The surface this nanobody covers is a mixed one. It combines exposed strand backbone, aromatic and aliphatic side chains, a pair of histidines and a positively charged arginine, so different parts of it call for different chemistry. It belongs to an SCP domain-containing protein from Plagiorchiida, an order of parasitic flukes; the chain shown may be one domain of a longer protein. Structures and binding effects alike are computed, the latter from how a structure prediction model scores the interface; nothing here is measured.

Target: MQFGLGCITLTLLLVSGLSKITEREKHSLLTLHNQAREKALLGKILGQPAALRMPMMVWDDRLAQKAEIWSNKCTVGHDSKSDRADPRWSWVGQNFAAGGSVELGFNLWFNEHSSYNISTLKCNGVCGHYTQIIWADSTSLGCGVTDCPRSTFLYGKSIVCNYGPG

Starting nanobody: QVKLQESGGGLVQPGGSLRLSCASSVPIINFYILGWYRQAPGKQRELVAGIFPNNIADYADSVKGRFTISRDDAKNTVFLQMNSLTTEDTAVYYCNANEDDGSSSTNYWGQGTQVTVSS

Computed backbone of the complex, before any changes:
């Protein structure tokens, strides 16, 4: 009786230790980005003028795979330009957040609009995450999310989104 | 050039309190994440407390309820209020600031301030 072959294949796929983005989180991040971009197009962001164009972004699995790799490091900050590079674009942008949910992380980025003056191109604080979200040339989004052990990362989730182009 | 300068350390008895300050040579609103780390002799540096721009803070389990991180953007200063100190809190405490431009980040460190909790 050769019964072990079918059972063993499932055990060979055991990935130790680290989570990856869920379908709910993927849907939420893409939707939140495109809702923010729609608000920008319609002039509905408080303190900001309407954008002339703001195409919807589509999910990109290669961007997401690289974002997942960085998210799994459970480290505050960004990977290098070369680590996230993609030959389709000269620049891949990235937003990083930490927090208990992807919605809280996205709100941290988006609320930077209150510090940004597009008429003068001045920022009173940190604005680079907001300006990446509403960057009209960005066509592609891919994110990674990791539930980090508190022994290595106090903030809970590491949330990384890559943008093509950035 | 970004410089961070800690102050407020010293010798204190168990159960006592200290307030650490970290003065920045540049506006702290330009930093994405501010934090306090500590390193006891023979141990790895560990994150004690961190704070995001919207005053969202988090703490190591060993200090929750005893320590409070705060920021004063007008004074370009980050604080760590440390209450109910124990000998296990003895360490060099470091201020850290993460500057994030949306595509890359830089971490700046202070030189540290000694906290000693002993009878």
């Amino acid at each position: 009786m050769q019964f072990g072959l079918g059972c063993i294949t499932l055990t060979l796929l055991l990935v130790s230790g680290l989570s990856k983005i869920t379908e709910r989180e993927k849907h939420s991040l893409l939707t939140l980005h495109n809702q923010a971009r729609e608000k920008a197009l319609l002039g509905k962001i408080l303190g900001q003028p309407a954008a002339l164009r703001m195409p919807m972004m589509v999910w990109d699995d290669r961007l997401a795979q690289k974002a997942e790799i960085w998210s799994n490091k459970c480290t505050v900050g960004h990977d290098s330009k070369s680590d996230r590079a993609d030959p389709r674009w000269s620049w891949v942008g990235q937003n990083f957040a930490a927090g208990g949910s992807v919605e809280l992380g996205f709100n941290l980025w988006f609320n930077e609009h209150s510090s940004y003056n597009i008429s003068t191109l001045k920022c009173n604080g940190v604005c680079g995450h907001y300006t990446q979200i509403i960057w009209a040339d960005s066509t592609s989004l891919g994110c990674g999310v990791t539930d980090c052990p508190r022994s290595t990362f106090l903030y809970g989730k590491s949330i990384v989104c890559n943008y093509g182009p950035g | 050039q970004v410089k961070l300068q800690e102050s407020g350390g010293g010798l204190v008895q168990p159960g006592g309190s200290l307030r650490l300050s970290c003065a920045s040579s540049v506006p702290i609103i330009n930093f994405y994440i501010l934090g306090w780390y500590r390193q006891a002799p023979g141990k790895q540096r560990e994150l004690v407390a961190g704070i995001f721009p919207n005053n969202i803070a988090d703490y190591a389990d060993s200090v929750k309820g005893r320590f409070t991180i705060s920021r004063d953007d007008a004074k370009n200063t980050v604080f760590l209020q440390m209450n109910s100190l124990t000998t296990e809190d003895t360490a060099v405490y470091y201020c850290n600031a993460n500057e994030d431009d949306g595509s890359s980040s830089t971490n700046y460190w202070g030189q540290g301030t000694q906290v000693t909790v002993s009878s």

Numbering runs sequentially along each chain and does not follow an antibody scheme.

In the starting model, the binder's CDR1 places Ile29 by the target's Asn124, Ile33 by Val76, and Tyr32 among Phe96, Trp109 and His129. CDR2 sets Phe52 against the target's Ala98, Leu108 and Tyr155, with Asp58 near Arg150. In CDR3, Asp100 meets the target's His78 and His129, while Ser103 lies near Arg84 and Trp91. Framework residues Leu47 and Asp61 add contacts with Tyr155 and Arg150 respectively. This design is the first incumbent.

The first variant carries Ile29Tyr/Ile33Met, both in CDR1. In the incumbent, Ile29 touches the target's Asn124 and Ile33 touches Val76. The modelled interface deteriorates, so the incumbent stays. Tyr29 now lies against the target's Gly125, while Met33 keeps Val76 and adds Tyr155. The extra contact does not explain the loss, and the pair cannot be separated.

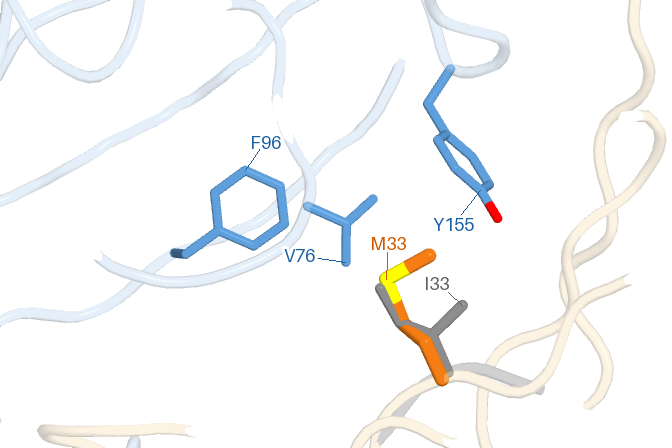
Close-up of Ile33Met, with the old side chain in gray, the new one in orange and the target's Val76, Phe96 and Tyr155 in blue. Only one of the repeated predictions is pictured each time, with dashes for its possible hydrogen bonds; only those that persist from model to model count as bonds in the text.

Next comes Ile33Tyr/Ser105Thr. Ile33 sits against the target's Val76; Ser105, in CDR3, only grazes Gly77 and His78. This variant is inferior by the score and is not kept. Tyr33 still meets Val76, and Thr105 gains contact with Gly77 and His78, including a side-chain hydrogen bond to the backbone of His78. The binder's Asn98, however, loses Val76. One possible reason is that the bulkier side chains disturb their surroundings, but neither substitution can be blamed alone.

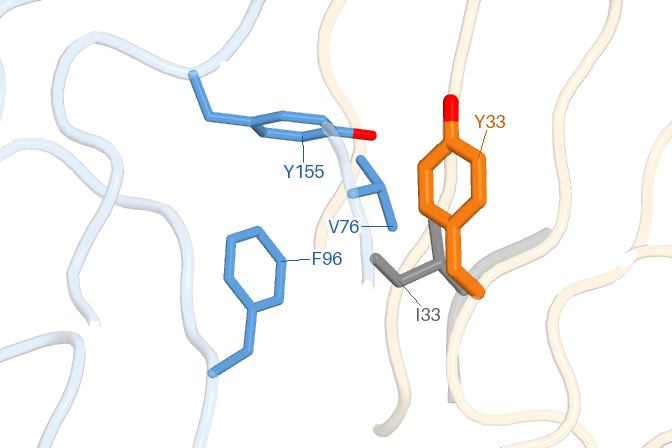
Close-up of Ile33Tyr, with the target's Val76, Phe96 and Tyr155.

Asp100Leu/Ser103Asn changes two CDR3 positions. Asp100 hydrogen-bonds to the target's His78 and His129; Ser103 uses its backbone to bond Arg84 and rests against Trp91. Predicted binding is far weaker, and the incumbent is unchanged. The model no longer settles on a placement, so there are no new contacts to read. Leucine cannot replace the aspartate's polar bonds to the histidines, which may account for part of the loss; the share due to Asn103 is unknown.

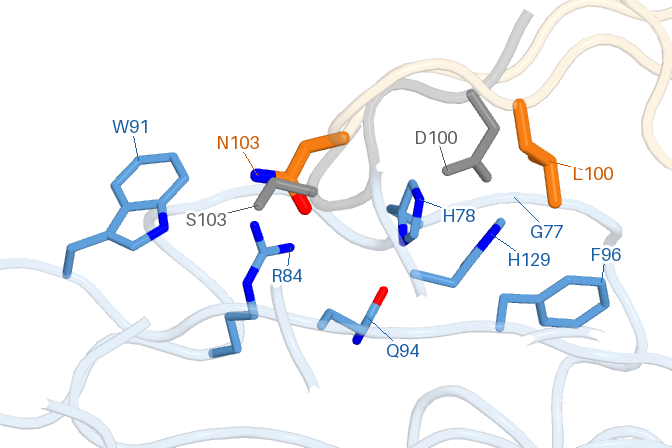
Close-up of Asp100Leu and Ser103Asn, with the target's His78, Arg84, Trp91 and His129 among the residues drawn.

Tyr32Leu tests a single CDR1 position. Tyr32 lies against the target's Phe96 and His129, and its side chain hydrogen-bonds to the backbone of Phe96 and to Trp109. The substitution is predicted to be severely harmful and is dropped. Again the model gives no dependable placement. Leucine is hydrophobic but has neither an aromatic ring nor a hydroxyl, so this variant alone cannot say which of the two is missed.

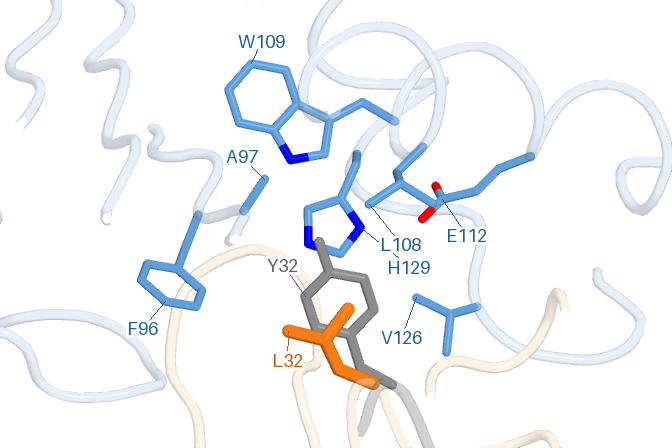
Close-up of Tyr32Leu, with the target's Phe96, Trp109 and His129 among the residues drawn.

Tyr32Phe returns to the same position in the incumbent, where the tyrosine makes the contacts just described. Phenylalanine keeps the ring and removes only the hydroxyl. By the score the two are practically level, and the incumbent stays. Phe32 lies against the target's Leu108 and His129, without the hydrogen bonds to Phe96 and Trp109. Set beside the leucine result, this suggests that the aromatic ring matters more here than the hydroxyl.

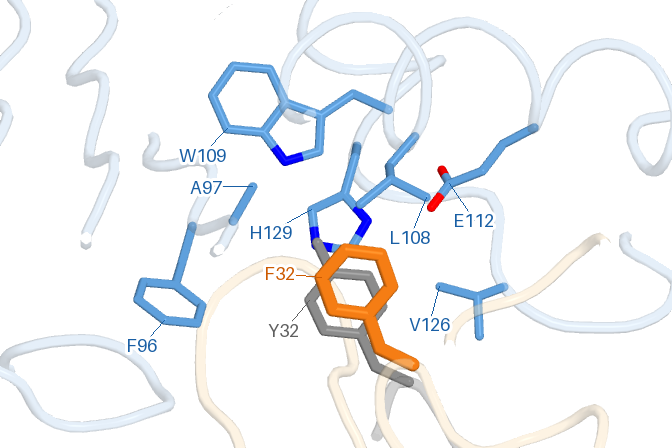
Close-up of Tyr32Phe, with the target's Phe96, Leu108, Trp109 and His129 among the residues drawn.

Ser103Gly/Ser104Arg alters neighbouring CDR3 residues. Ser103 bonds the target's Arg84 through its backbone and touches Trp91; Ser104 makes only slight contact with His78. The modelled interface improves, and both substitutions are carried forward in a new incumbent. Gly103 keeps the backbone bond to Arg84 and gains a backbone-to-backbone bond with Gln94. Arg104 still makes only slight contact with His78, while the binder's Ser105 now hydrogen-bonds to that residue's backbone. Glycine's lack of a side chain may let the loop sit closer, though the pair shares the credit for now.

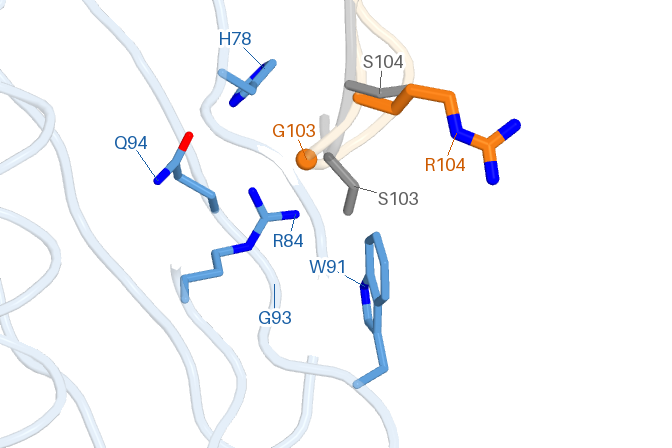
Close-up of Ser103Gly and Ser104Arg, with the target's His78, Arg84, Trp91 and Gln94 among the residues drawn.

Asp100Trp/Arg104Leu is built on that incumbent. Asp100 hydrogen-bonds to the target's His78 and His129, and Arg104 only brushes His78. The variant is far inferior by the score and is set aside. Trp100 actually covers more of the target, meeting His78, Gln94, Gly128 and His129, while Leu104 finds no steady partner. Elsewhere, the binder's Tyr32 loses its bond to Trp109 and Asn98 loses Val76. Greater contact area apparently does not make up for losing the acid beside two histidines, although Arg104Leu may contribute.

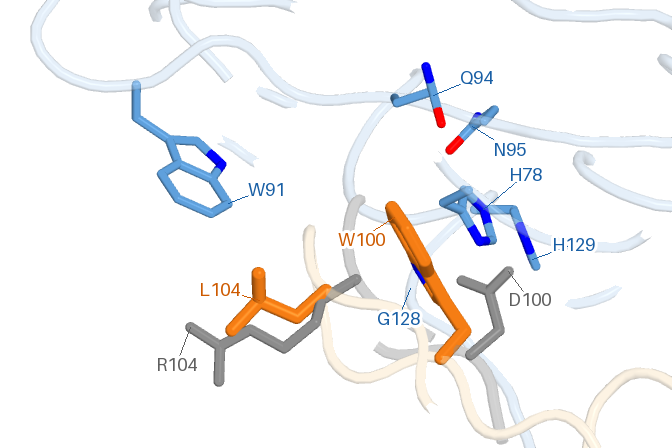
Close-up of Asp100Trp and Arg104Leu, with the target's His78, Gln94, Gly128 and His129 among the residues drawn.

Gly103Asn/Ser105Thr stays in CDR3. Gly103 makes backbone bonds to the target's Arg84 and Gln94, and the side chain of Ser105 bonds the backbone of His78. Predicted binding is weaker, so neither change is kept. Asn103 hydrogen-bonds to and rests against Trp91 but gives up both backbone bonds; Thr105 touches Gly77 and loses the bond to His78. The binder's Tyr32 also moves off Phe96. Added side-chain bulk may cost the loop its backbone pairing, but the two substitutions are not separated.

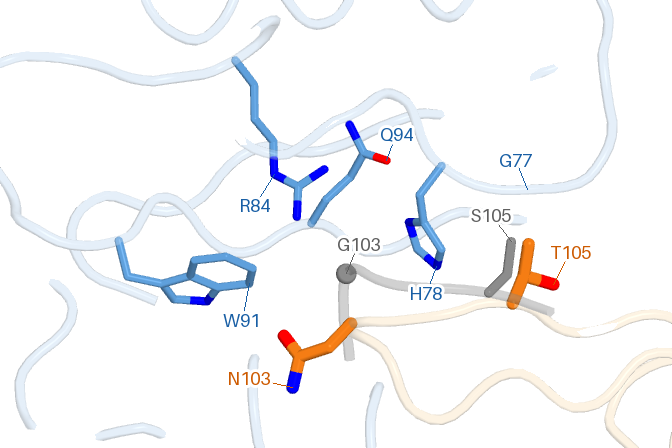
Close-up of Gly103Asn and Ser105Thr, with the target's Gly77, His78, Arg84, Trp91 and Gln94.

Gly103Ser restores the original serine at 103 while leaving Arg104 in place. The glycine it replaces holds the target's Arg84 and Gln94 through its backbone. The modelled interface deteriorates, and Gly103 remains. Ser103 touches Trp91 but loses both backbone bonds, and the binder's Ser105 loses its bond to His78. With Arg104 constant, this comparison isolates a benefit of glycine over serine, probably because the absence of a side chain favors the backbone contacts.

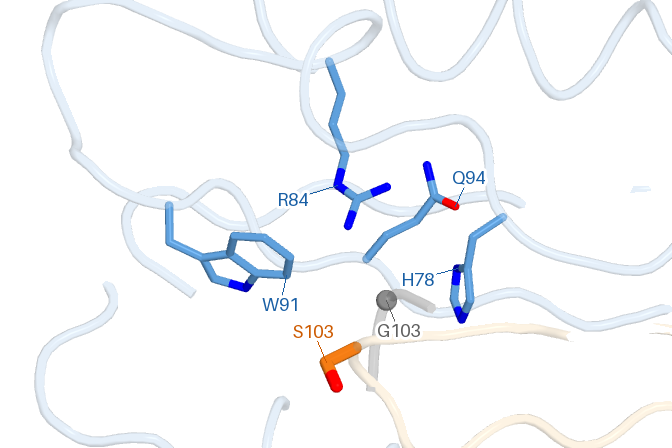
Close-up of Gly103Ser, with the target's His78, Arg84, Trp91 and Gln94.

Tyr59Asn moves to the end of CDR2, where Tyr59 contacts the target's Arg150 by a hydrogen bond from its backbone. The substitution is predicted to be harmless but brings no gain, so the incumbent stands. Asn59 makes the same backbone bond, although the binder's Ser105 loses its bond to His78. Since the contact at 59 does not come from the side chain, tolerance of the change is understandable.

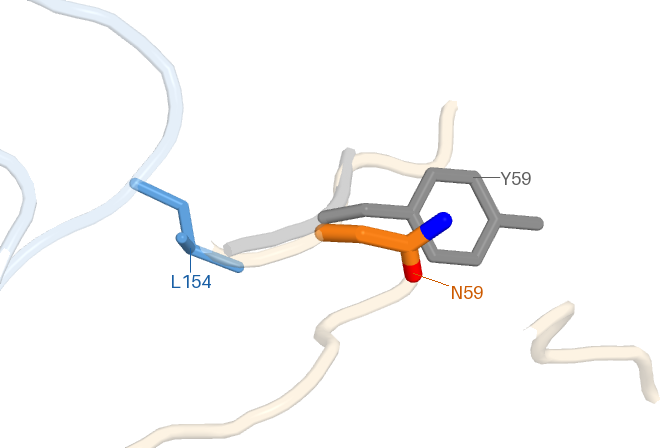
Close-up of Tyr59Asn, with the target's Leu154.

Phe31Ile/Phe52Glu joins a CDR1 change to one in CDR2. Phe31 makes slight contact with the target's Val126; Phe52 sits against Ala98, Leu108 and Tyr155. Predicted binding falls sharply, and the pair is rejected. Neither new residue has a reliable modelled placement. Putting a charged glutamate among largely hydrophobic neighbours is a plausible cause, but Phe31Ile may share in it.

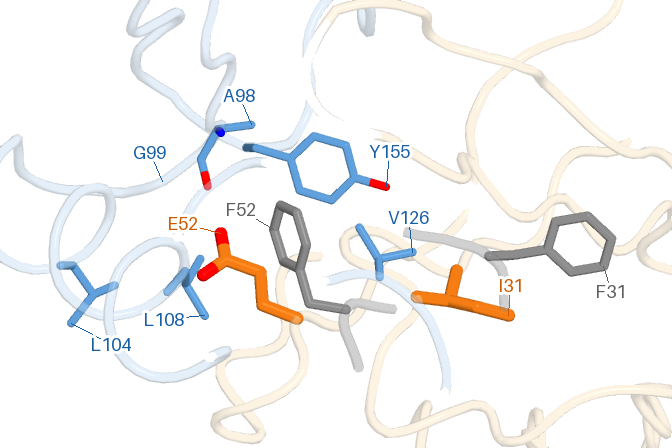
Close-up of Phe31Ile and Phe52Glu, with the target's Ala98, Leu108, Val126 and Tyr155 among the residues drawn.

Gly102Phe adds a large ring to CDR3, where Gly102 is only lightly in touch with the target's Trp91 and Gln94. The score hardly moves, and the incumbent is retained. Phe102 now rests against Gly128. The new contact brings no predicted advantage, perhaps because glycine offers a big aromatic side chain little to hold.

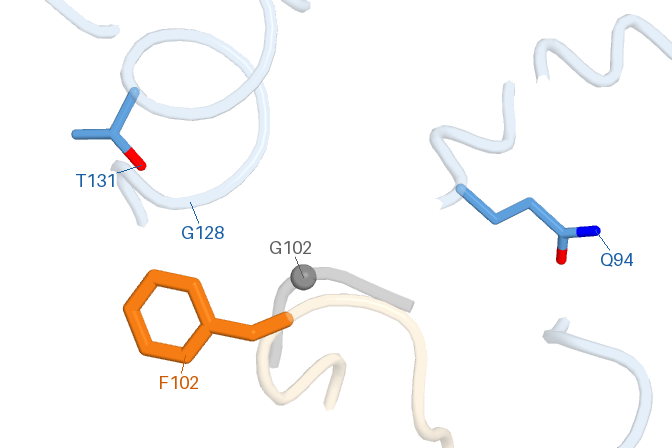
Close-up of Gly102Phe, with the target's Gln94, Gly128 and Thr131.

Asp58Tyr replaces an acid in CDR2. Asp58 forms a salt bridge with the target's Arg150 and also touches Leu154 and Tyr155. The modelled interface improves greatly, and Tyr58 joins Gly103 and Arg104 in the new incumbent. Tyr58 keeps Leu154 and Tyr155 but gives up the salt bridge; the binder's Leu47 gains contact with Tyr155, its Lys64 no longer crowds Arg150, and its Ser105 loses the bond to His78. An aromatic side chain probably suits Leu154 and Tyr155 better than a carboxylate does, while the binder's Asp61 can still pair with Arg150.

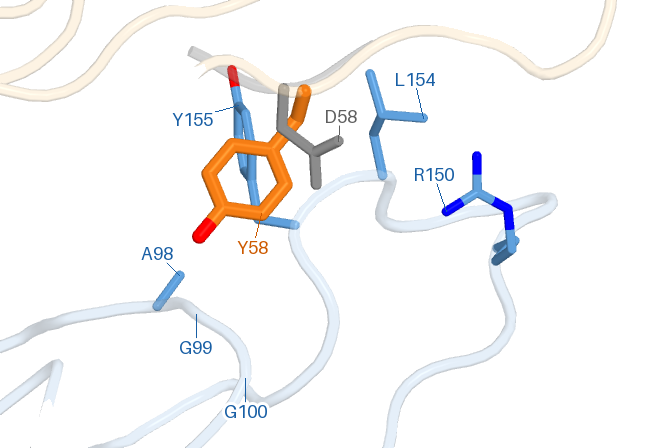
Close-up of Asp58Tyr, with the target's Arg150, Leu154 and Tyr155 among the residues drawn.

Asp100His changes the CDR3 acid by itself. In the incumbent, Asp100 hydrogen-bonds to the target's His78 and His129 and lies against His78. The substitution is predicted to be very harmful, so Asp100 stays. The model finds no trustworthy placement for His100. Histidine is polar, but it lacks the negative charge of aspartate, which may be what suits a site flanked by two histidines.

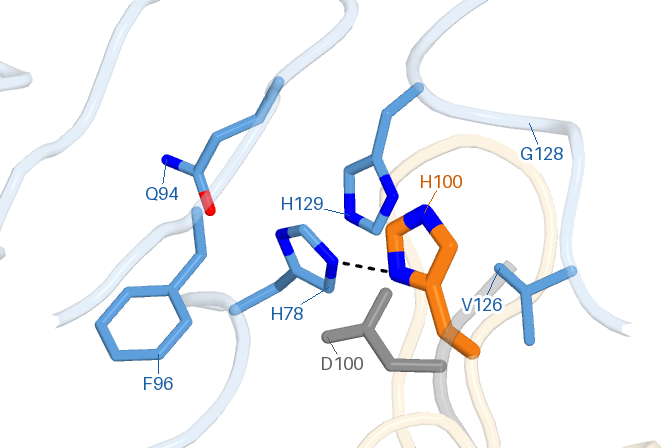
Close-up of Asp100His, with the target's His78, Gly128 and His129 among the residues drawn.

Phe52Val/Arg104Ser pairs CDR2 with CDR3. Phe52 rests against the target's Ala98, Leu108 and Tyr155; Arg104 grazes His78. By the score this variant matches the incumbent, which is left as it was. Val52 keeps only Tyr155, Ser104 still grazes His78, and the binder's Ile56 gains the target's Leu104. Valine remains hydrophobic, which may explain the tolerance, though opposing effects of the two changes could also cancel.

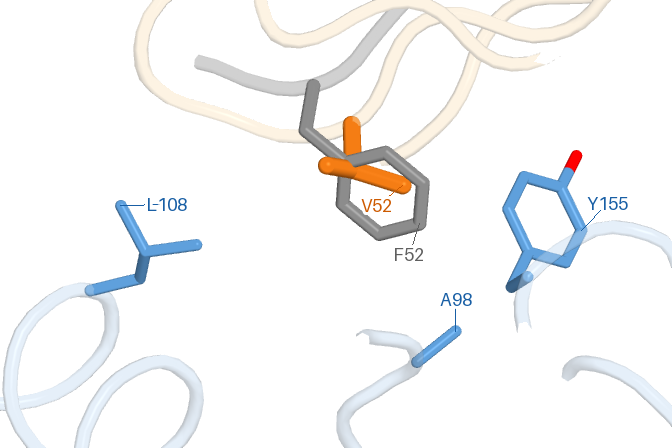
Close-up of Phe52Val, with the target's Ala98, Leu108 and Tyr155.

Asn30Gly trims a CDR1 side chain that has only light contact with the target's Gly125 and Val126. The predicted effect is neutral, and Asn30 remains. Gly30 makes the same light contact, so the asparagine side chain seems to contribute little.

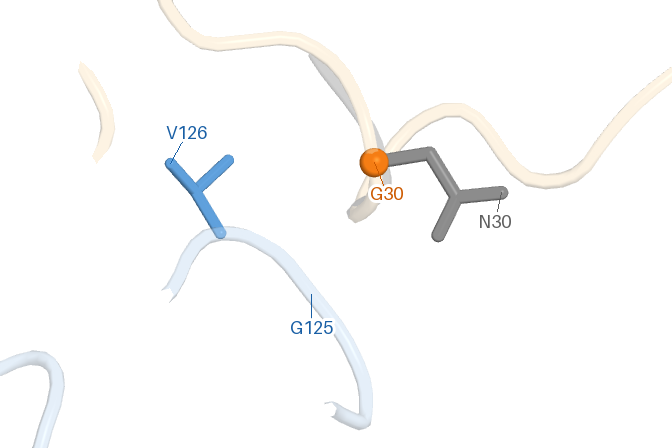
Close-up of Asn30Gly, with the target's Gly125 and Val126.

The best design overall is therefore the start plus Ser103Gly/Ser104Arg and Asp58Tyr. Its predicted binding is far stronger than the start's, and the model is confident of its interface.

Final nanobody: QVKLQESGGGLVQPGGSLRLSCASSVPIINFYILGWYRQAPGKQRELVAGIFPNNIAYYADSVKGRFTISRDDAKNTVFLQMNSLTTEDTAVYYCNANEDDGGRSTNYWGQGTQVTVSS

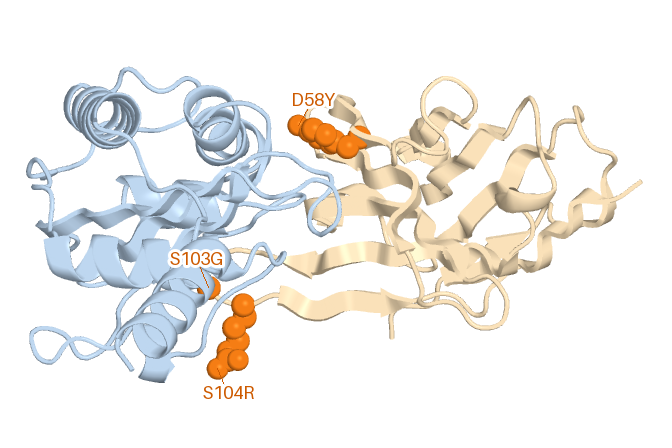
The whole final complex, with the target in pale blue, the binder in pale orange and the side chains that differ from the start as orange spheres.

What does this target want from a binder? The predictions favor an acid at binder position 100, facing the target's His78 and His129. Histidine alone is far worse there, and leucine and tryptophan fare no better in paired variants. Position 32 favors an aromatic ring near Leu108 and His129: phenylalanine serves about as well as tyrosine, leucine does not. Position 58 favors tyrosine over aspartate beside Leu154 and Tyr155, with Asp61 left to face Arg150.

At 103, glycine is favored over serine, in keeping with its backbone contact with Gln94; asparagine also does worse, though only in company. Position 52 appears to need a hydrophobic side chain, since valine is tolerated and glutamate is not, but both were tested in pairs. Keeping Ile33 is the cautious choice, because methionine and tyrosine both appear in weaker pairs, as does threonine at 105, twice.

Positions 30, 59 and 102 tolerate the changes tried and look like poor places to seek large gains. The value of Arg104 is unresolved. Above all, the predictions advise against trading the acid at 100 for bulk, or the ring at 32 for an aliphatic chain: more contact is not necessarily better contact.